# A minibinder for a Nocardioides glycosyl transferase, swap by swap

The target is a family 2 glycosyl transferase from Nocardioides.

Target sequence: MTVHPPEPDSTALMAELAAARAELAQLRTAQEQVAEREAELVAARDAAERIARTLSEALADRVRIDAAGRGRGSGLLKGRQKPVTRDEEAQLELIRGSELWDAAWYLRTYPDVIELGEDPALHFVRHPYYPVRHPSPRFDVRQYLIDHPDAVEQRINPLVHFLLTPESQGADAYPPKPR

Starting binder: SREERRRRIAREFERNIALAELLIKRLEKILEEDPDGRIAKLIKTAKEGIKKPKELEAEATAHA

Structure prediction before any mutation:
């Protein structure tokens, strides 16, 4: 036995339902607009990243070519740097030959190197500490120095120190990737 | 949150634009040693290429 309460004016109820539907539509539109703005931000970020990557690769490649011609008086790096020592040349040869060195990544990661106009590999040879700088995403200098405090004591560049060990043979990361 | 993610993405965008502008400025300084015009072409392409992302980012944040 169900007693029906007095019915509200059906015109007023229909007006309330129409207003509720309009509000739900407004909320759906607002959610779609937020999603569209976020997608645009992601697209803008990704496009800017591709441009920076392409430019850093071009700069790294040009610096590598000029470094190979350093004895011929290349103009790209002249006039701004202290003379490279024999010890530094030996370190550069090791570093540039390693898959653990990524010049384009180094330039993007440490933008002050771009402004200084320095050879990124030589900068890493001379300034691996204060602050710690990594040669690539594959080699963690901070972890390496924790594991090998003798590198600090001997004032040897951390990547150079690693490359002179037998364990570096065939290594593609430090610390080694988990199996 | 969604707002924290959006702010992170915008910050990453601004960092990438600043990097691109620094790299362009550095590459422009070596143009005198660009005999086949490869660097100049990359610079032109990059300058044109960043216009659209800057417009998209500006539109996305215009009502913030």
């Amino acid at each position: 036995m169900t007693v029906h309460p007095p019915e509200p004016d059906s015109t007023a109820l229909m007006a309330e339902l129409a207003a509720a539907r309009a509000e739900l539509a407004q909320l759906r539109t607002a959610q779609e607009q937020v999603a569209e703005r976020e997608a645009e931000l992601v697209a803008a970020r990704d496009a800017a990243e591709r441009i920076a990557r392409t430019l850093s690769e071009a700069l790294a490649d040009r610096v590598r070519i000029d470094a190979a011609g350093r004895g011929r008086g290349s103009g790209l790096l002249k006039g701004r740097q202290k003379p490279v020592t024999r010890d530094e040349e030996a370190q550069l040869e090791l570093i540039r030959g390693s898959e653990l060195w990524d010049a384009a990544w180094y330039l993007r990661t440490y933008p002050d190197v771009i402004e200084l106009g320095e050879d990124p590999a030589l900068h890493f040879v001379r300034h691996p500490y204060y602050p710690v700088r990594h040669p690539s995403p594959r080699f963690d200098v901070r972890q390496y120095l924790i594991d090998h405090p003798d590198a600090v004591e001997q004032r040897i560049n951390p990547l150079v120190h690693f490359l002179l060990t037998p364990e570096s043979q065939g290594a593609d990361a430090y610390p080694p990737k988990p199996r | 949150s969604r707002e924290e993610r959006r702010r992170r993405i915008a910050r990453e965008f601004e960092r990438n634009i600043a990097l691109a502008e620094l790299l362009i400025k550095r590459l422009e300084k070596i143009l005198e040693e660009d005999p086949d015009g490869r660097i100049a072409k990359l610079i032109k392409t990059a300058k044109e290429g960043i216009k659209k992302p800057k417009e998209l980012e500006a539109e996305a944040t215009a009502h913030a």

Every structure and every effect on binding described here is predicted by computer, not measured.

## The first helix and the loop beyond it

Step 1. The R15D/R26Q variant is predicted to keep the affinity of the starting design. In the binder's first helix, Asp15 loses the hydrogen bond that Arg15 makes to the backbone of target Arg108, while Gln26 still rests against target Leu59 and Ile114. Only improvements carry forward, so the starting design remains the template, the best design so far.

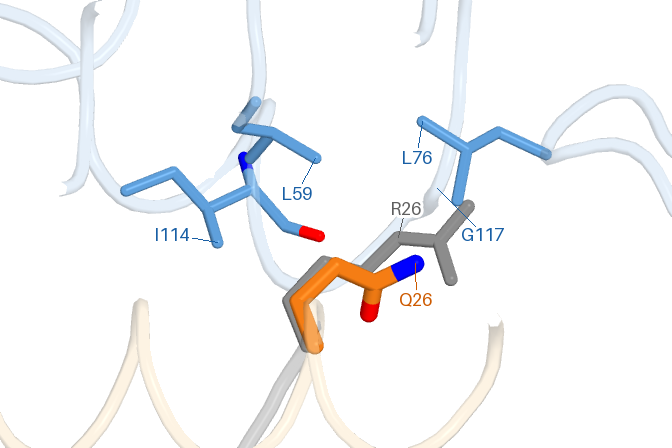
The R26Q swap near target Leu59, Leu76 and Ile114, with the old side chain gray, the new one orange and target residues blue. Dashes in these pictures mark polar contacts in a single prediction; only those that persist from model to model count as bonds in the text.

Step 2. The E33K/E57P variant binds the target better in the prediction and becomes the template. Binder Glu33, in a loop, forms a salt bridge with target Arg62 but sits near the like-charged target Asp66. Lys33 gives up the bridge and keeps a backbone hydrogen bond to Arg62. Relief of repulsion may help, but Pro57, which makes no lasting contact, could stiffen its own loop, and the whole binder shifts. Neither swap can claim the credit.

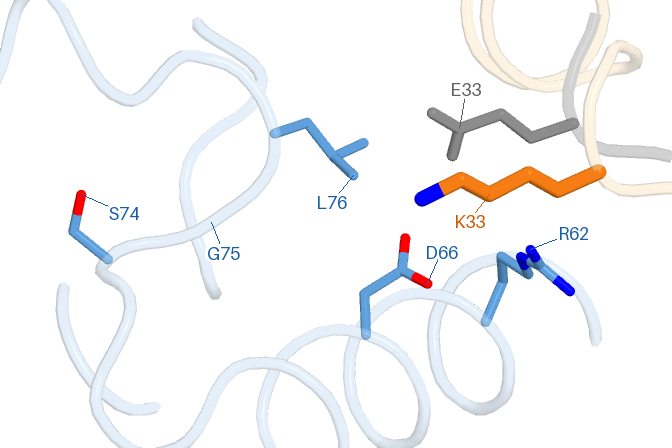
The E33K swap near target Arg62, Asp66 and Leu76.

Step 3. Following R5S/L19F, the binder is predicted to bind more weakly, and both swaps are dropped. Ser5 loses a salt bridge to target Glu38. Phe19 trades target Pro111 for Leu107 and Ile114, while binder residues 15, 22 and 23 lose contacts, suggesting that the ring crowds its neighbours.

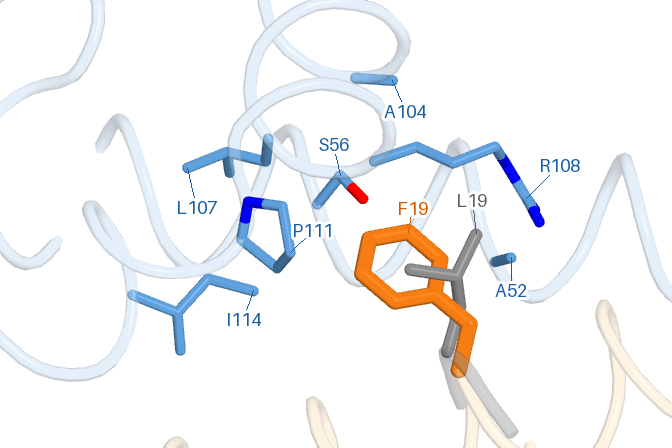
The L19F swap among target Leu107, Arg108, Pro111 and Ile114.

Step 4. Carrying A20D/L22F, the binder is expected to bind like the template. Where Ala20 only grazes the target, Asp20 meets target Ile51 and hydrogen-bonds to the backbone of Ala52. Phe22 covers the same target residues as leucine: Pro111, Ile114 and Glu115. Added contact does not always pay.

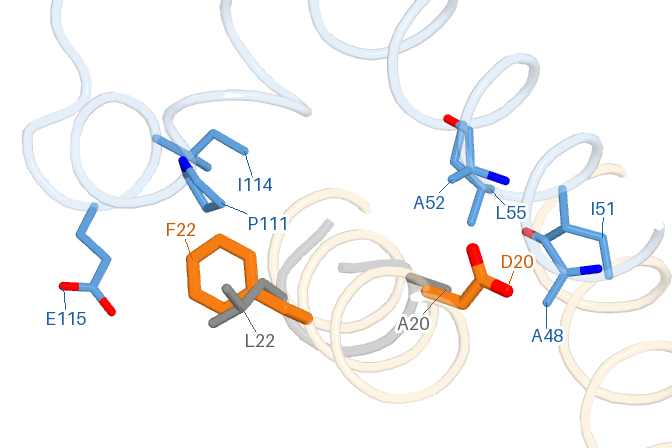
The A20D and L22F swaps with target Ile51, Ala52, Pro111, Ile114 and Glu115.

Step 5. The I17V/E55Q variant is predicted to retain the template's affinity. The shorter Val17 nearly loses touch with target Ala48, so that contact seems dispensable. Binder position 55, in the second helix, has no lasting partner either way.

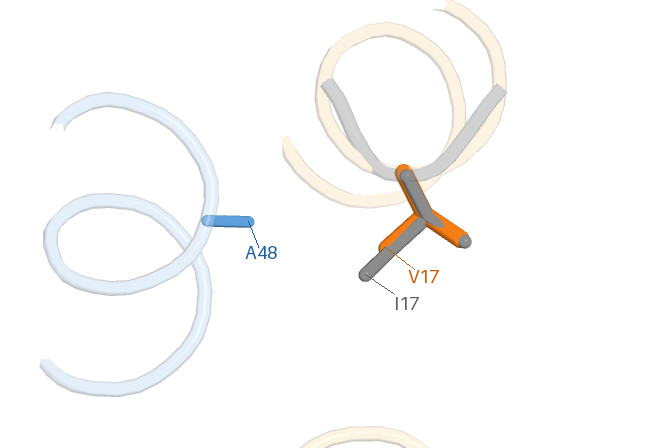
The I17V swap beside target Ala48.

Step 6. The R2N/R15H variant binds about as well in the model. Binder position 2 has no stable partner before or after, and His15 merely brushes target Arg108. Again, losing that backbone hydrogen bond has no evident cost.

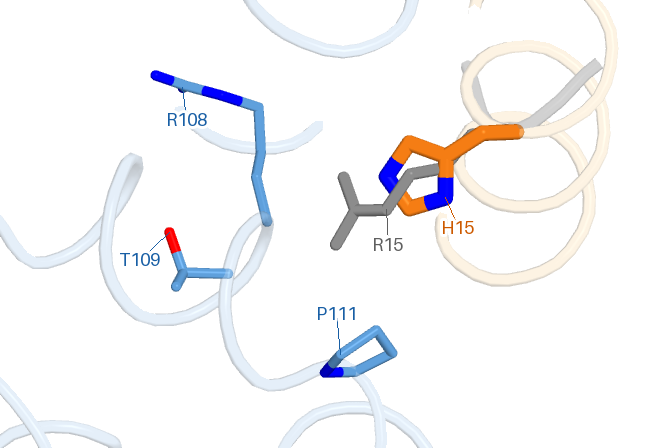
The R15H swap near target Arg108, Thr109 and Pro111.

Step 7. Following E12I/L19A, predicted binding is about as strong as before. Ile12 still lies against target Arg45, without glutamate's salt bridge. Ala19 keeps target Arg108 but no longer reaches Pro111, so position 19 apparently accepts a smaller nonpolar side chain.

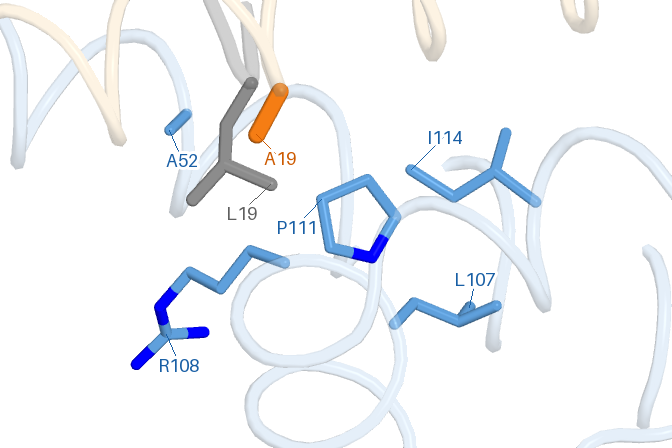
The L19A swap near target Ala52, Arg108 and Pro111.

## Around target Leu55

Step 8. Carrying R5E/A46Y, the binder is modelled to bind like the template. In the second helix, Tyr46 extends alanine's contact with target Leu55 to Ile51 and Thr54, but binder Leu27 and Ile50 lose contacts on that patch. Glu5 loses the salt bridge to target Glu38, which pairs with binder Arg2 and Arg6 instead. Gains and losses may cancel.

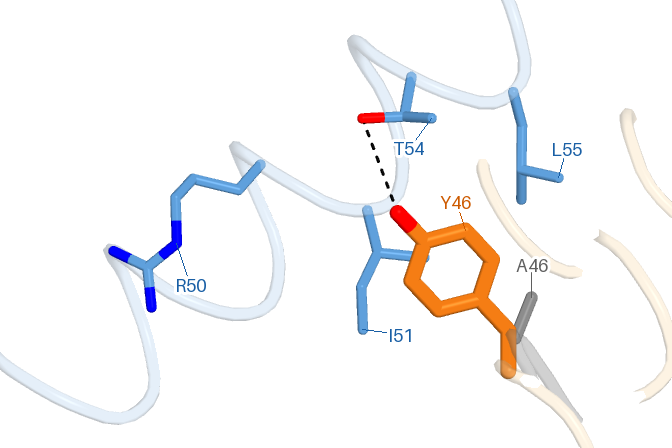
The A46Y swap near target Ile51, Thr54 and Leu55.

Step 9. The L23I/I50V variant is expected to keep the template's affinity. Ile23 loses target Ala52 but holds Leu55, Ser56, Leu59 and Ile114, while Val50 draws back from target Ile51. This largely hydrophobic surface seems to tolerate small changes in shape.

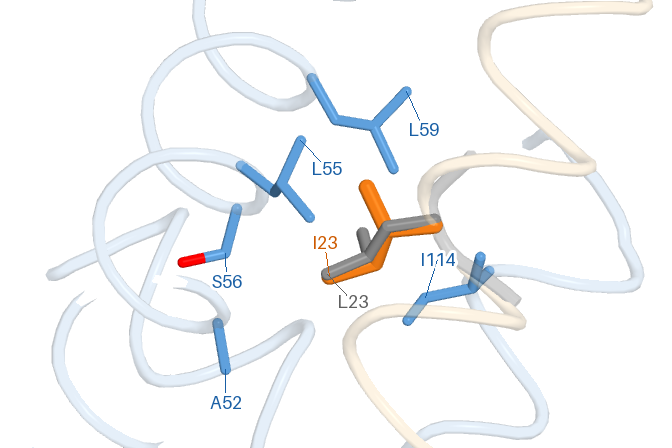
The L23I swap among target Leu55, Ser56, Leu59 and Ile114.

## The target's long helix and the Arg108 patch

Step 10. The R15Y/I39L variant is predicted to bind better and becomes the template. Tyr15 keeps the hydrogen bond to the backbone of target Arg108 and adds contact with Pro111, a natural partner for an aromatic ring. In the second helix, Leu39 settles against target Arg62, which isoleucine only skims. Either swap, or both, could be responsible.

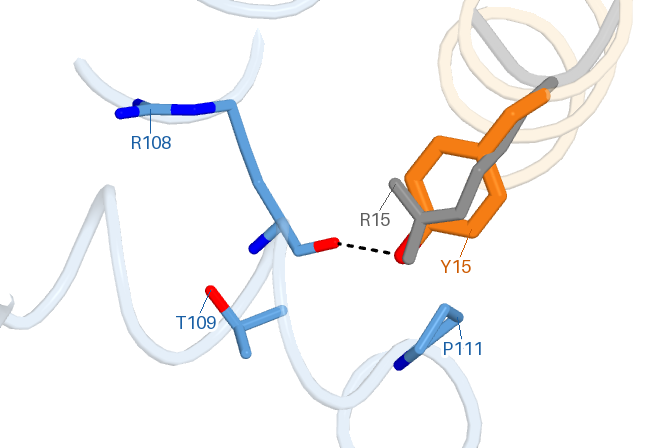
The R15Y swap near target Arg108, Thr109 and Pro111.

Step 11. Following N16Y/I30V, computed binding is about as strong as before. Tyr16 keeps target Ala48 and Glu49 and exchanges Ala52 for Arg45. Val30 holds target Leu76 but lets go of Arg62. Both positions stay engaged, which may be enough.

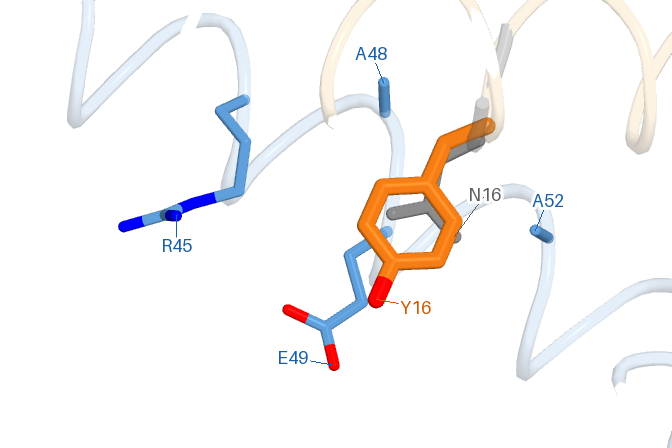
The N16Y swap near target Arg45, Ala48, Glu49 and Ala52.

Step 12. Carrying Y15N/L22M, the binder is predicted to match the template. Asn15 gives up target Arg108 and Pro111, while Met22 keeps target Glu115 and moves from Ile114 to Pro111. Unless methionine compensates, the tyrosine matters less than its contacts suggest.

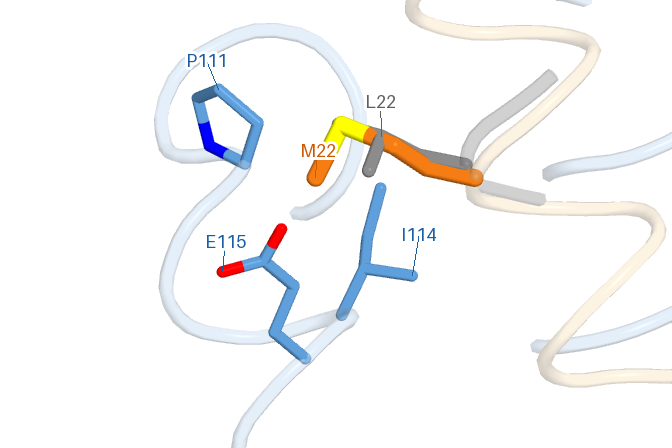
The L22M swap near target Pro111, Ile114 and Glu115.

Step 13. The L19D/K54Y variant is predicted to lose a great deal of affinity and is discarded. Asp19 gains a salt bridge to target Arg108 but abandons Ala52 and Pro111, and binder Tyr15 loses its hold on the same patch. Tyr54 newly reaches target Ala44. The likeliest cause is the charge at position 19: stripping water from a carboxylate among nonpolar groups can cost more than a salt bridge repays.

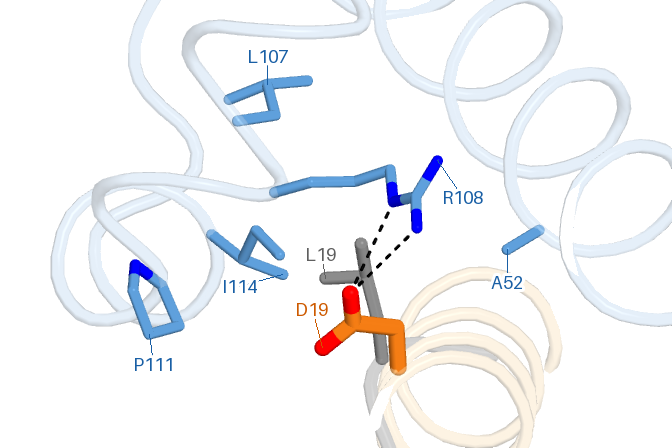
The L19D swap among target Ala52, Arg108, Pro111 and Ile114.

## The binder's loops and flanking helices

Step 14. The L42F/L56F variant binds about as well as the template in the prediction. In the second helix, Phe42 adds target Ala58 to Thr54 and Leu55, and loop residue Phe56 finds target Leu41 and Ala44. Binder Tyr15, Leu27 and Lys33 lose contacts, perhaps offsetting the new ones.

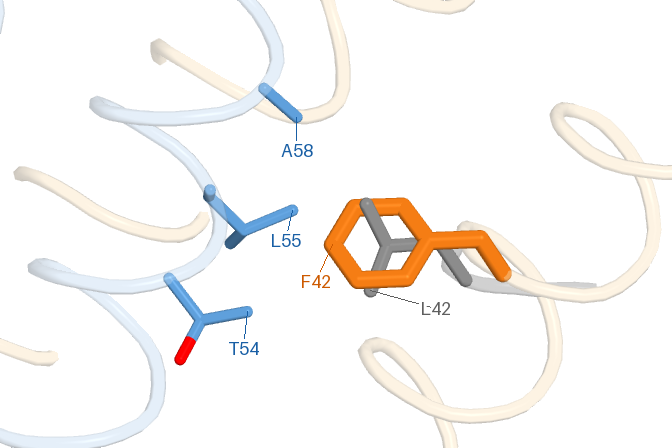
The L42F swap near target Thr54, Leu55 and Ala58.

Step 15. Following K33F/A64L, the binder is predicted to bind more strongly, and this variant becomes the template. Phe33 loses the backbone hydrogen bond to target Arg62 but lies across Gly75 as well as Leu76. A flat ring plausibly suits this nonpolar stretch of target loop. The binder's terminal Leu64 makes no lasting contact, though its contribution cannot be separated out.

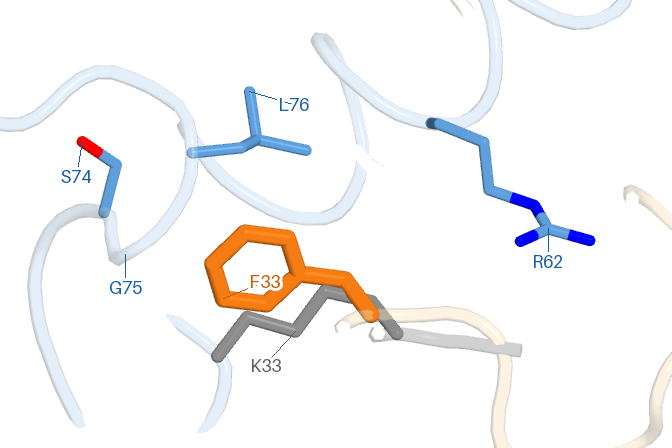
The K33F swap near target Arg62, Gly75 and Leu76.

Step 16. Carrying F13W/D34W, the binder is expected to bind like the template. Trp13 keeps target Ala44 and Arg45 but loses Ala48. Trp34 replaces a salt bridge to target Arg62 with packing against Arg62 and Ile65, while binder Phe33 slips off target Leu76. The extra bulk seems only to redistribute contact.

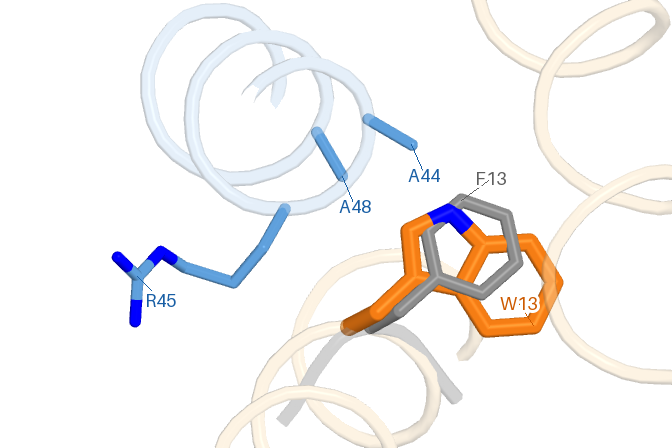
The F13W swap near target Ala44, Arg45 and Ala48.

Step 17. The Y15R/A46S variant is predicted to keep the template's affinity. Arg15 hydrogen-bonds to the backbone of target Arg108, as tyrosine does, and Ser46 stays against target Leu55. This is further reason not to credit tyrosine alone for step 10.

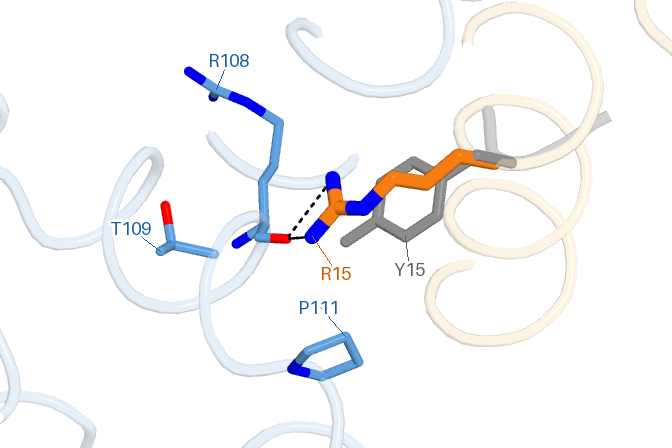
The Y15R swap near target Arg108, Thr109 and Pro111.

## The whole interface

The best design is the template from step 15, which differs from the start by R15Y/E33F/I39L/E57P/A64L. It is predicted to bind far better than the starting binder, and its interface is modelled with confidence.

Final binder: SREERRRRIAREFEYNIALAELLIKRLEKILEFDPDGRLAKLIKTAKEGIKKPKELPAEATAHL

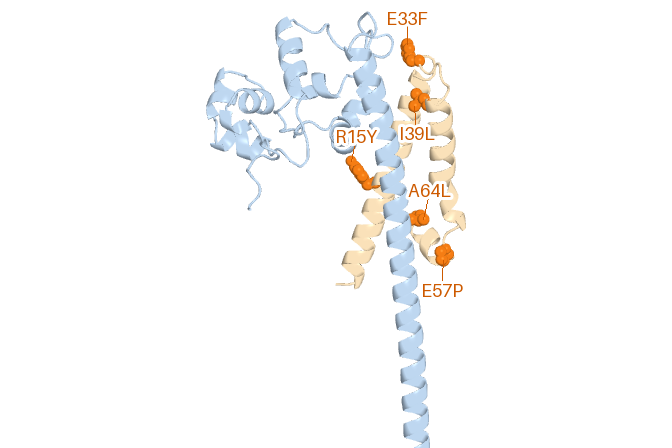
The final complex, with the target pale blue, the binder pale orange and side chains that differ from the start as orange spheres.

The predictions favor a first helix with a hydrophobic face. Binder Ile9 and Phe13 cover the target from Leu41 to Ala48, while binder Leu19, Leu22, Leu23 and Leu27 meet the surface formed by target Ala52, Leu55, Leu59, Pro111 and Ile114. From the second helix, Leu42, Ala46 and Ile50 add packing around target Ile51 and Leu55. Salt bridges to target Glu38, Arg45 and Arg62 flank this core, but individually they appear replaceable.

Phenylalanine at binder position 33, facing target Gly75 and Leu76, belongs to the favored combination, as do Leu39, Pro57 and Leu64, although none is tested alone. Position 15 accepts many side chains. Position 19 looks more selective: leucine or alanine serves, whereas phenylalanine accompanies a predicted loss and aspartate a large one. The predictions therefore favor keeping that position aliphatic, avoiding a bulky ring and, above all, a negative charge.